Antibody Fv variants against a Bacillota ubiquitin-like domain-containing protein

Target, a ubiquitin-like domain-containing protein from Bacillota: MDYIMITLQTADGRQADLKVPAFVPVGDLLDMLEEALQLRKGPQTRLQAEPLGRILQSAKTLGEQGVCHGALLTVIS

Starting Fv, with heavy chain (HC) and light chain (LC) each numbered sequentially: VH: QVQLVQSGAEVKKPGASVKVSCKAFGYTSISGVIHWVRQAPGQGLEWVGWIIPSTGATNYAQKFQGRVTMTRDTSISTAYMELSRLRSDDTAVYYCARSNLIIIVNSTDWYWGQGTMVTVSS VL: DIQMTQSPSSVSASVGDRVTIACRASQSISNFLNWYQQRPGKAPQLLIYAATRLLSGVPSRFSGSGSGTDFTLTINSLQPEDFATYYCQQEYDFPLTFGGGTKLEIK

Every structure and binding effect described here was predicted by computation, not measured.

1. The first mutant combined HC Ser29Asn, HC Ile52Phe and LC Glu91His. In the starting design, the initial template, HC Ser29 grazed target Glu35, HC Ile52 grazed target Phe23 and Val24, and LC Glu91 formed a salt bridge with target Lys19. The mutant ranked far lower. It could not be placed reliably on the target; losing the salt bridge may have mattered, but no substitution was isolated.

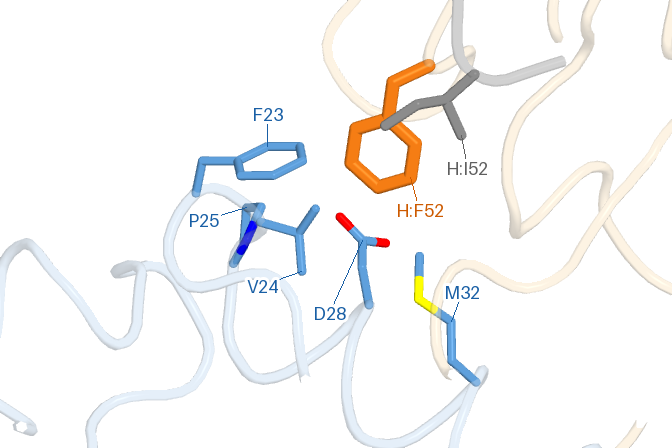
HC Ile52Phe, with the old side chain gray, the new one orange, and target Phe23, Val24, Pro25, Asp28 and Met32 blue. Throughout, dashed lines are the polar contacts of just the one model drawn; only those that persist from model to model count as bonds in the text.

2. HC Ser29Arg changed only the CDR-H1 serine bordering target Glu35. It was predicted to destabilize the complex severely. No dependable binding mode emerged, suggesting that the site had little room for a long side chain, even one of complementary charge.

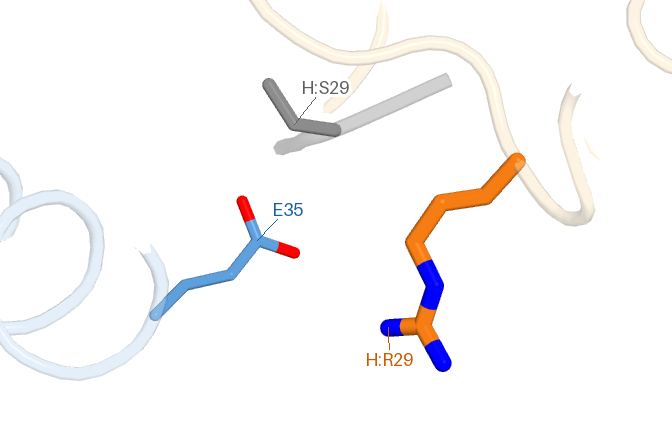
HC Ser29Arg, laid onto the template's pose, near target Glu35.

3. HC Val105Arg replaced a CDR-H3 valine that lay against target Asp17 and hydrogen-bonded with it backbone to backbone. This mutant ranked higher and became the template. The arginine made only light contact with target Asp17, and LC Phe32 lost target Met5. Attraction to the nearby carboxylate was a plausible reason, though the contacts did not establish it.

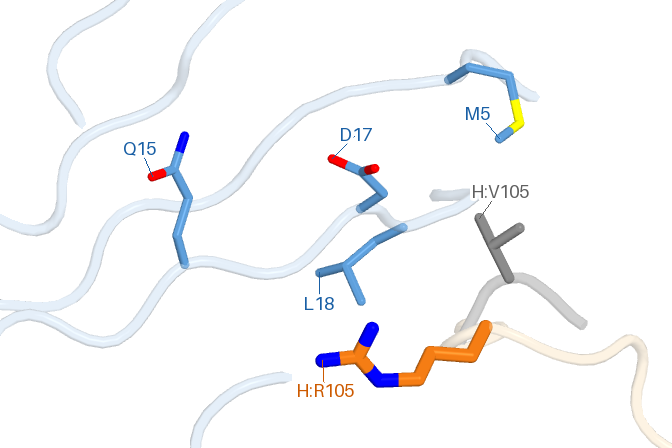
HC Val105Arg with target Met5, Gln15, Asp17 and Leu18.

4. HC Ile30His altered a CDR-H1 residue that packed against Asp31, Met32 and Glu35 on the target's helix, its backbone hydrogen-bonded to the glutamate. The substitution was expected to hurt badly. Histidine and HC Tyr27 each added a hydrogen bond to target Glu35, but packing against target Asp31 and Met32 disappeared. Polar contacts apparently could not replace that nonpolar fit.

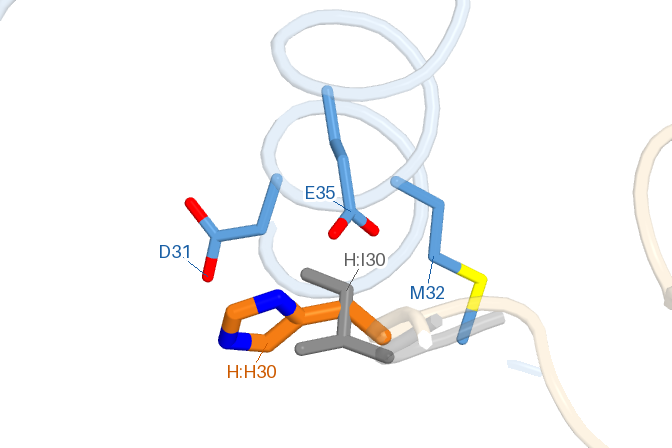
HC Ile30His with target Asp31, Met32 and Glu35.

5. HC Leu101Tyr enlarged the CDR-H3 leucine nestled among target Tyr3, Pro21, Phe23 and Met32. The mutant ranked far below the template. Its placement was uncertain, probably because this largely hydrophobic pocket could not accommodate a rigid ring tipped with a hydroxyl.

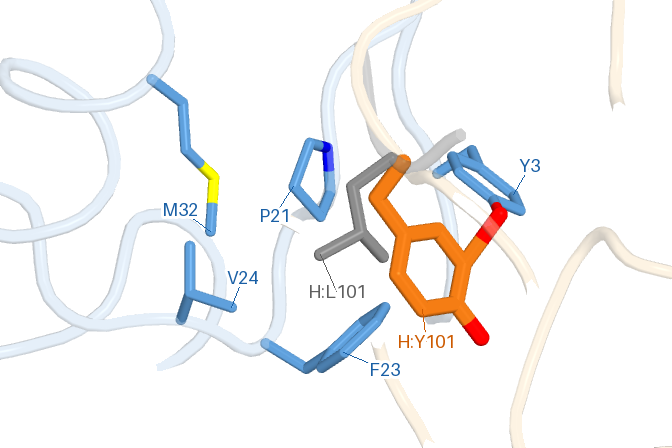
HC Leu101Tyr with target Tyr3, Pro21, Phe23, Val24 and Met32.

6. LC Asp93Asn neutralized a CDR-L3 aspartate that hydrogen-bonded to the backbone of target Met1 and sat near the like-charged target Asp2. The ranking barely moved, and the template stayed. Asparagine kept the hydrogen bond, so the repulsion it removed seemed to have cost little.

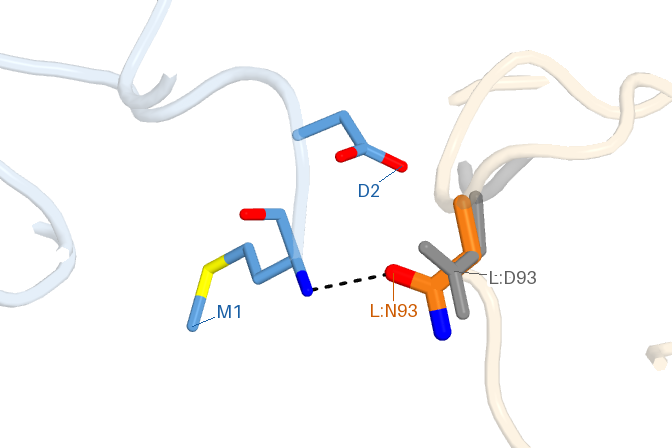
LC Asp93Asn with target Met1 and Asp2.

7. HC Ile30Thr, HC Ile103Arg and LC Phe94Tyr came together. HC Ile30 covered the target's helix, HC Ile103 packed and paired backbones with target Lys19, and LC Phe94 touched target Asp2 and Phe23. The combination was predicted to destabilize the complex greatly. No trustworthy structure resulted. Reduced helix packing or a positive charge beside the lysine could have contributed, but the effects could not be separated.

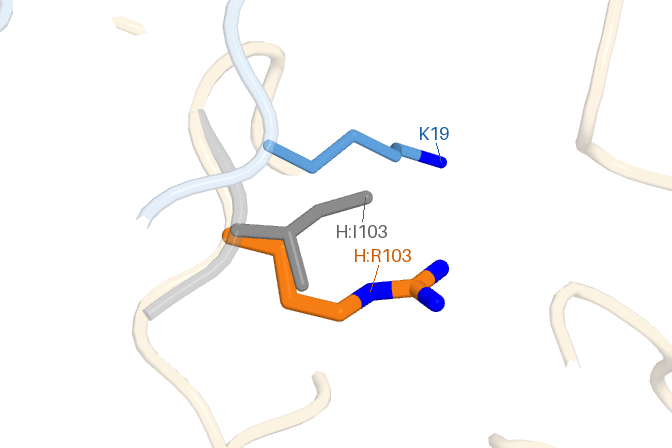
HC Ile103Arg with target Lys19.

8. HC Ile104Glu put an acid where CDR-H3 rested on target Leu18. It was expected neither to help nor to hurt, and was not kept. Glutamate only skimmed target Asp17 and Leu18, while HC Arg105 gained a salt bridge to target Asp17. The isoleucine's packing was perhaps dispensable, or offset by that bridge.

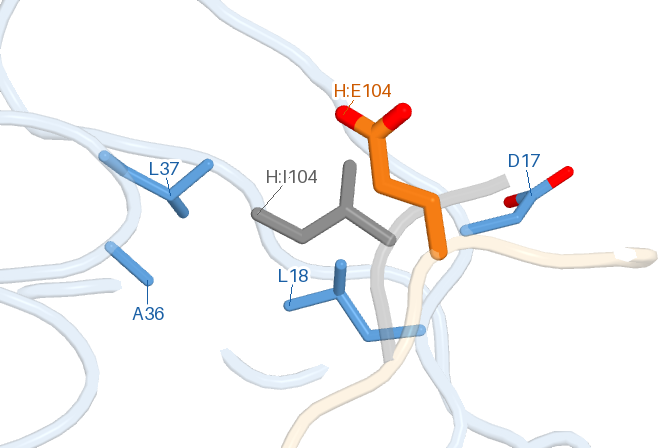
HC Ile104Glu with target Asp17, Leu18, Ala36 and Leu37.

9. LC Phe94Arg replaced the CDR-L3 phenylalanine that packed against target Asp2 and Phe23 and made a backbone hydrogen bond to the aspartate. It was predicted to stabilize the complex and was carried forward. Arginine formed a salt bridge with target Asp2, and HC Ile52 took up packing against target Phe23. Pairing the acid with a positive charge likely suited it better than an aromatic neighbor did.

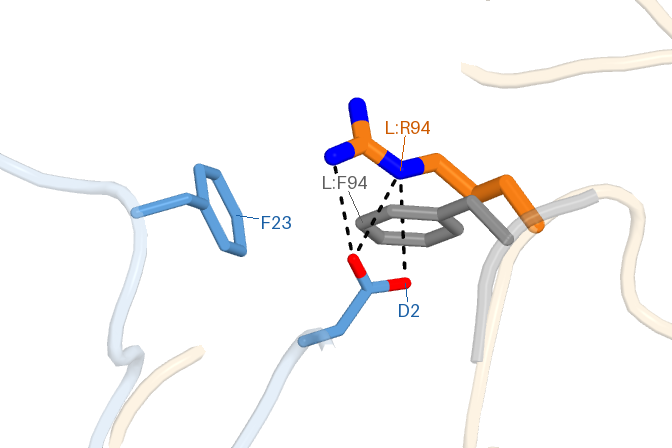
LC Phe94Arg with target Asp2 and Phe23.

10. HC Ile103Thr shortened the CDR-H3 residue that lay against target Lys19 and bonded to its backbone. The mutant ranked level with the template, which was retained. Threonine preserved both contacts, consistent with a mainly backbone role that either beta-branched residue could fill.

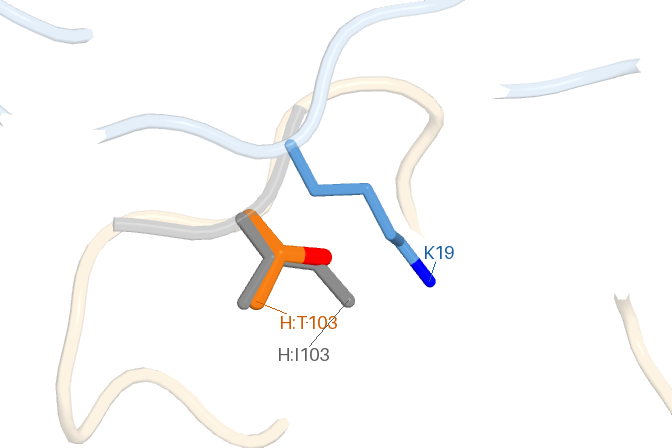
HC Ile103Thr with target Lys19.

11. This mutant carried HC Ser54Tyr, HC Ile103Thr and LC Asp93Ser. HC Ser54 in CDR-H2 had no consistent contact, HC Ile103 paired with target Lys19, and LC Asp93 lay near target Asp2. Together the substitutions were expected to help, and all entered the template. Tyrosine packed against and hydrogen-bonded to target Asp31, threonine kept the pairing, and serine removed a like charge. LC Arg94 also reached target Phe23. The tyrosine's added contact was a plausible source of the gain, but it was not tested alone.

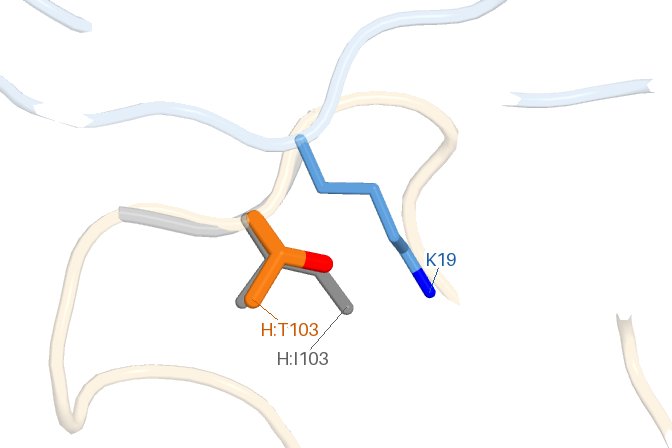
HC Ile103Thr beside target Lys19.

12. HC Ile30Trp put a bulky ring where isoleucine met target Asp31, Met32 and Glu35. A much lower ranking followed. The backbone hydrogen bond survived, but the packing on the helix did not. As with histidine, a flat ring seemed a poor substitute for a compact, branched side chain.

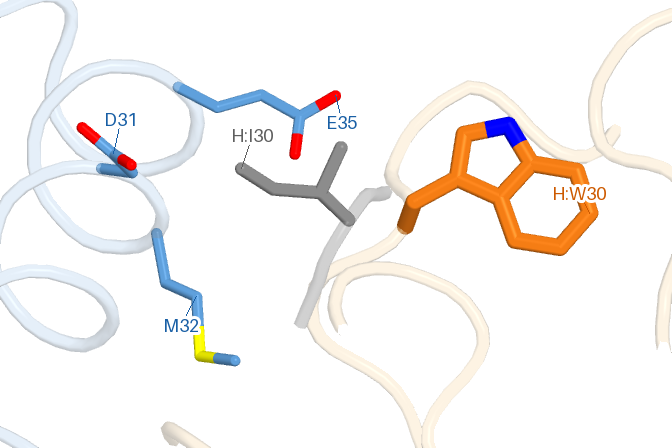
HC Ile30Trp with target Asp31, Met32 and Glu35.

13. HC Ser29His was combined with LC Glu91Phe and LC Tyr92Val. In the template, the serine hydrogen-bonded to target Glu35, the glutamate bridged to target Lys19, and the tyrosine lay on target Met1 while pairing backbones with target Asp2. The set was expected to hurt considerably. Histidine now packed against target Glu35, phenylalanine met target Tyr3, and valine kept only the backbone bond. The lost hydrogen bond, salt bridge or methionine contact could each have been responsible.

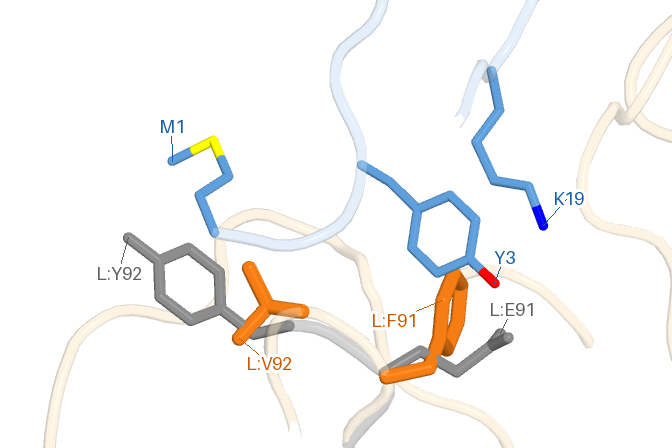
LC Tyr92Val and LC Glu91Phe with target Met1, Tyr3 and Lys19.

14. HC Thr28Val removed a hydroxyl from a CDR-H1 residue that just brushed target Glu35. Predicted stability was essentially unchanged, and the template stood. Valine made no lasting contact, suggesting a peripheral position.

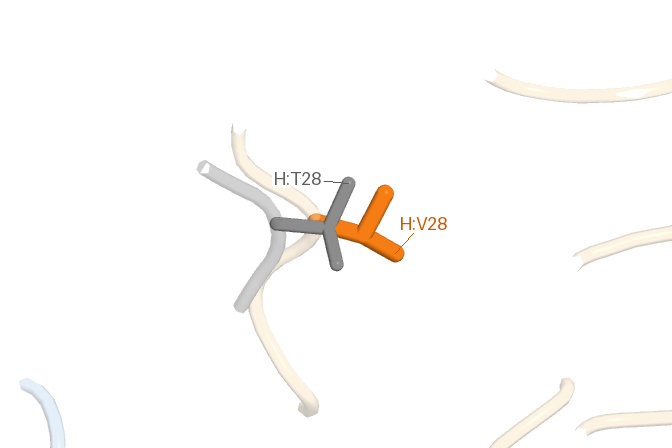
HC Thr28Val, with no target residue close enough to be drawn.

15. LC Ser93His enlarged a residue in faint contact with target Met1 and Asp2. It ranked about the same and was not adopted. Histidine hydrogen-bonded to target Asp2 and the backbone of target Met1, but those bonds perhaps only replaced ones made with water.

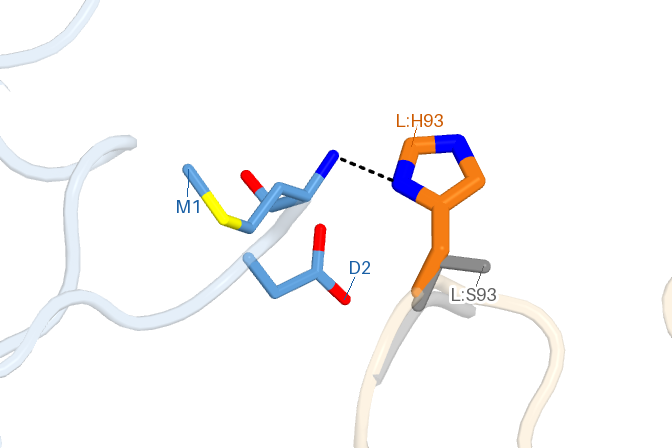
LC Ser93His with target Met1 and Asp2.

16. HC Ile104Pro exchanged the isoleucine resting on target Leu18 for proline. The substitution was predicted to stabilize the complex and joined the template. Proline itself scarcely touched target Asp17 and Leu18, but HC Ile102 picked up target Leu18, HC Ile52 regained target Phe23, and HC Tyr27 bonded to target Glu35. Since glutamate had given up the same packing without benefit, proline may have worked by holding CDR-H3 in a favorable shape.

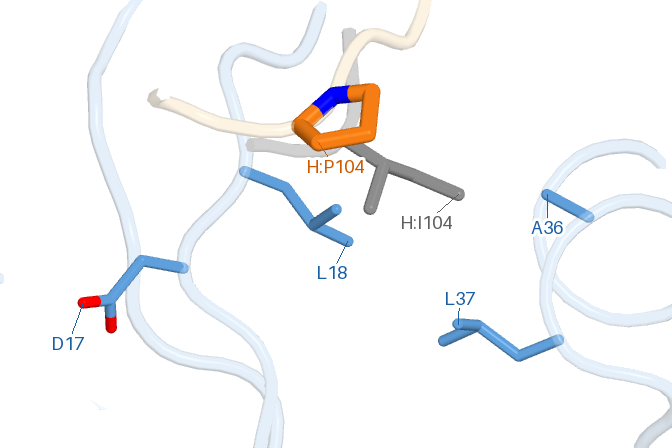
HC Ile104Pro with target Asp17, Leu18, Ala36 and Leu37.

17. LC Arg94Leu removed the charge from a residue that formed a salt bridge with target Asp2 and leaned on target Phe23. The mutant ranked far lower. Leucine retained packing and a backbone hydrogen bond with target Asp2 but lost the bridge and the phenylalanine contact, and HC Arg105 lost its bridge to target Asp17. With both phenylalanine and leucine ranking below arginine, positive charge appeared important here.

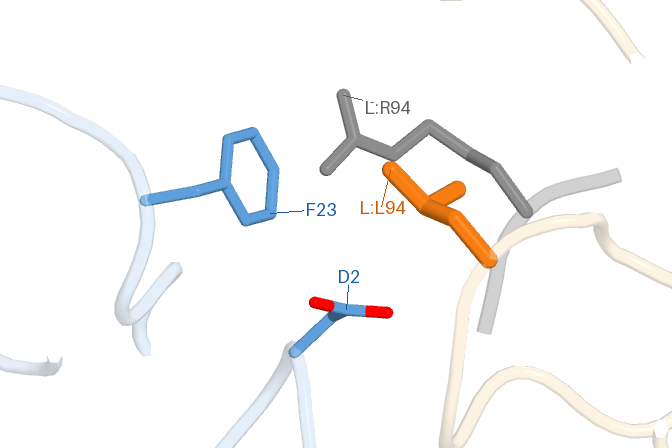
LC Arg94Leu with target Asp2 and Phe23.

The best design was mutant 16, carrying HC Ser54Tyr, Ile103Thr, Ile104Pro and Val105Arg with LC Asp93Ser and Phe94Arg. It ranked far higher than the start, and its interface was modelled with confidence.

Final sequence: VH: QVQLVQSGAEVKKPGASVKVSCKAFGYTSISGVIHWVRQAPGQGLEWVGWIIPYTGATNYAQKFQGRVTMTRDTSISTAYMELSRLRSDDTAVYYCARSNLITPRNSTDWYWGQGTMVTVSS VL: DIQMTQSPSSVSASVGDRVTIACRASQSISNFLNWYQQRPGKAPQLLIYAATRLLSGVPSRFSGSGSGTDFTLTINSLQPEDFATYYCQQEYSRPLTFGGGTKLEIK

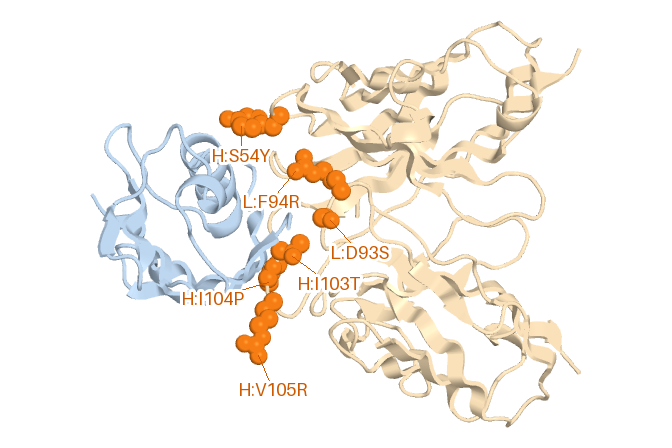
The whole final complex, with the target pale blue, the Fv pale orange, and side chains differing from the start as orange spheres.

Against this target, the predictions favored an aliphatic center flanked by complementary charges. HC Ile30 covered the helix around target Met32, HC Leu101 sat among target Tyr3, Pro21, Phe23 and Met32, and HC Ile102, never varied, lay between the target's strand and helix. Around them, arginines at LC 94 and HC 105 paired with target Asp2 and Asp17, respectively. LC Glu91 bridged to target Lys19, LC Tyr92 lay on target Met1, and HC Tyr54 reached target Asp31, although these three positions were changed only in combinations.

Along the target's strand, the models favored backbone pairing at HC 103 and 105, with isoleucine or threonine at the former and proline between them. HC 28 and LC 93 tolerated the residues tried. The changes to avoid were rings at HC 30, tyrosine at HC 101, arginine and possibly other large residues at HC 29, and loss of the positive charge at LC 94.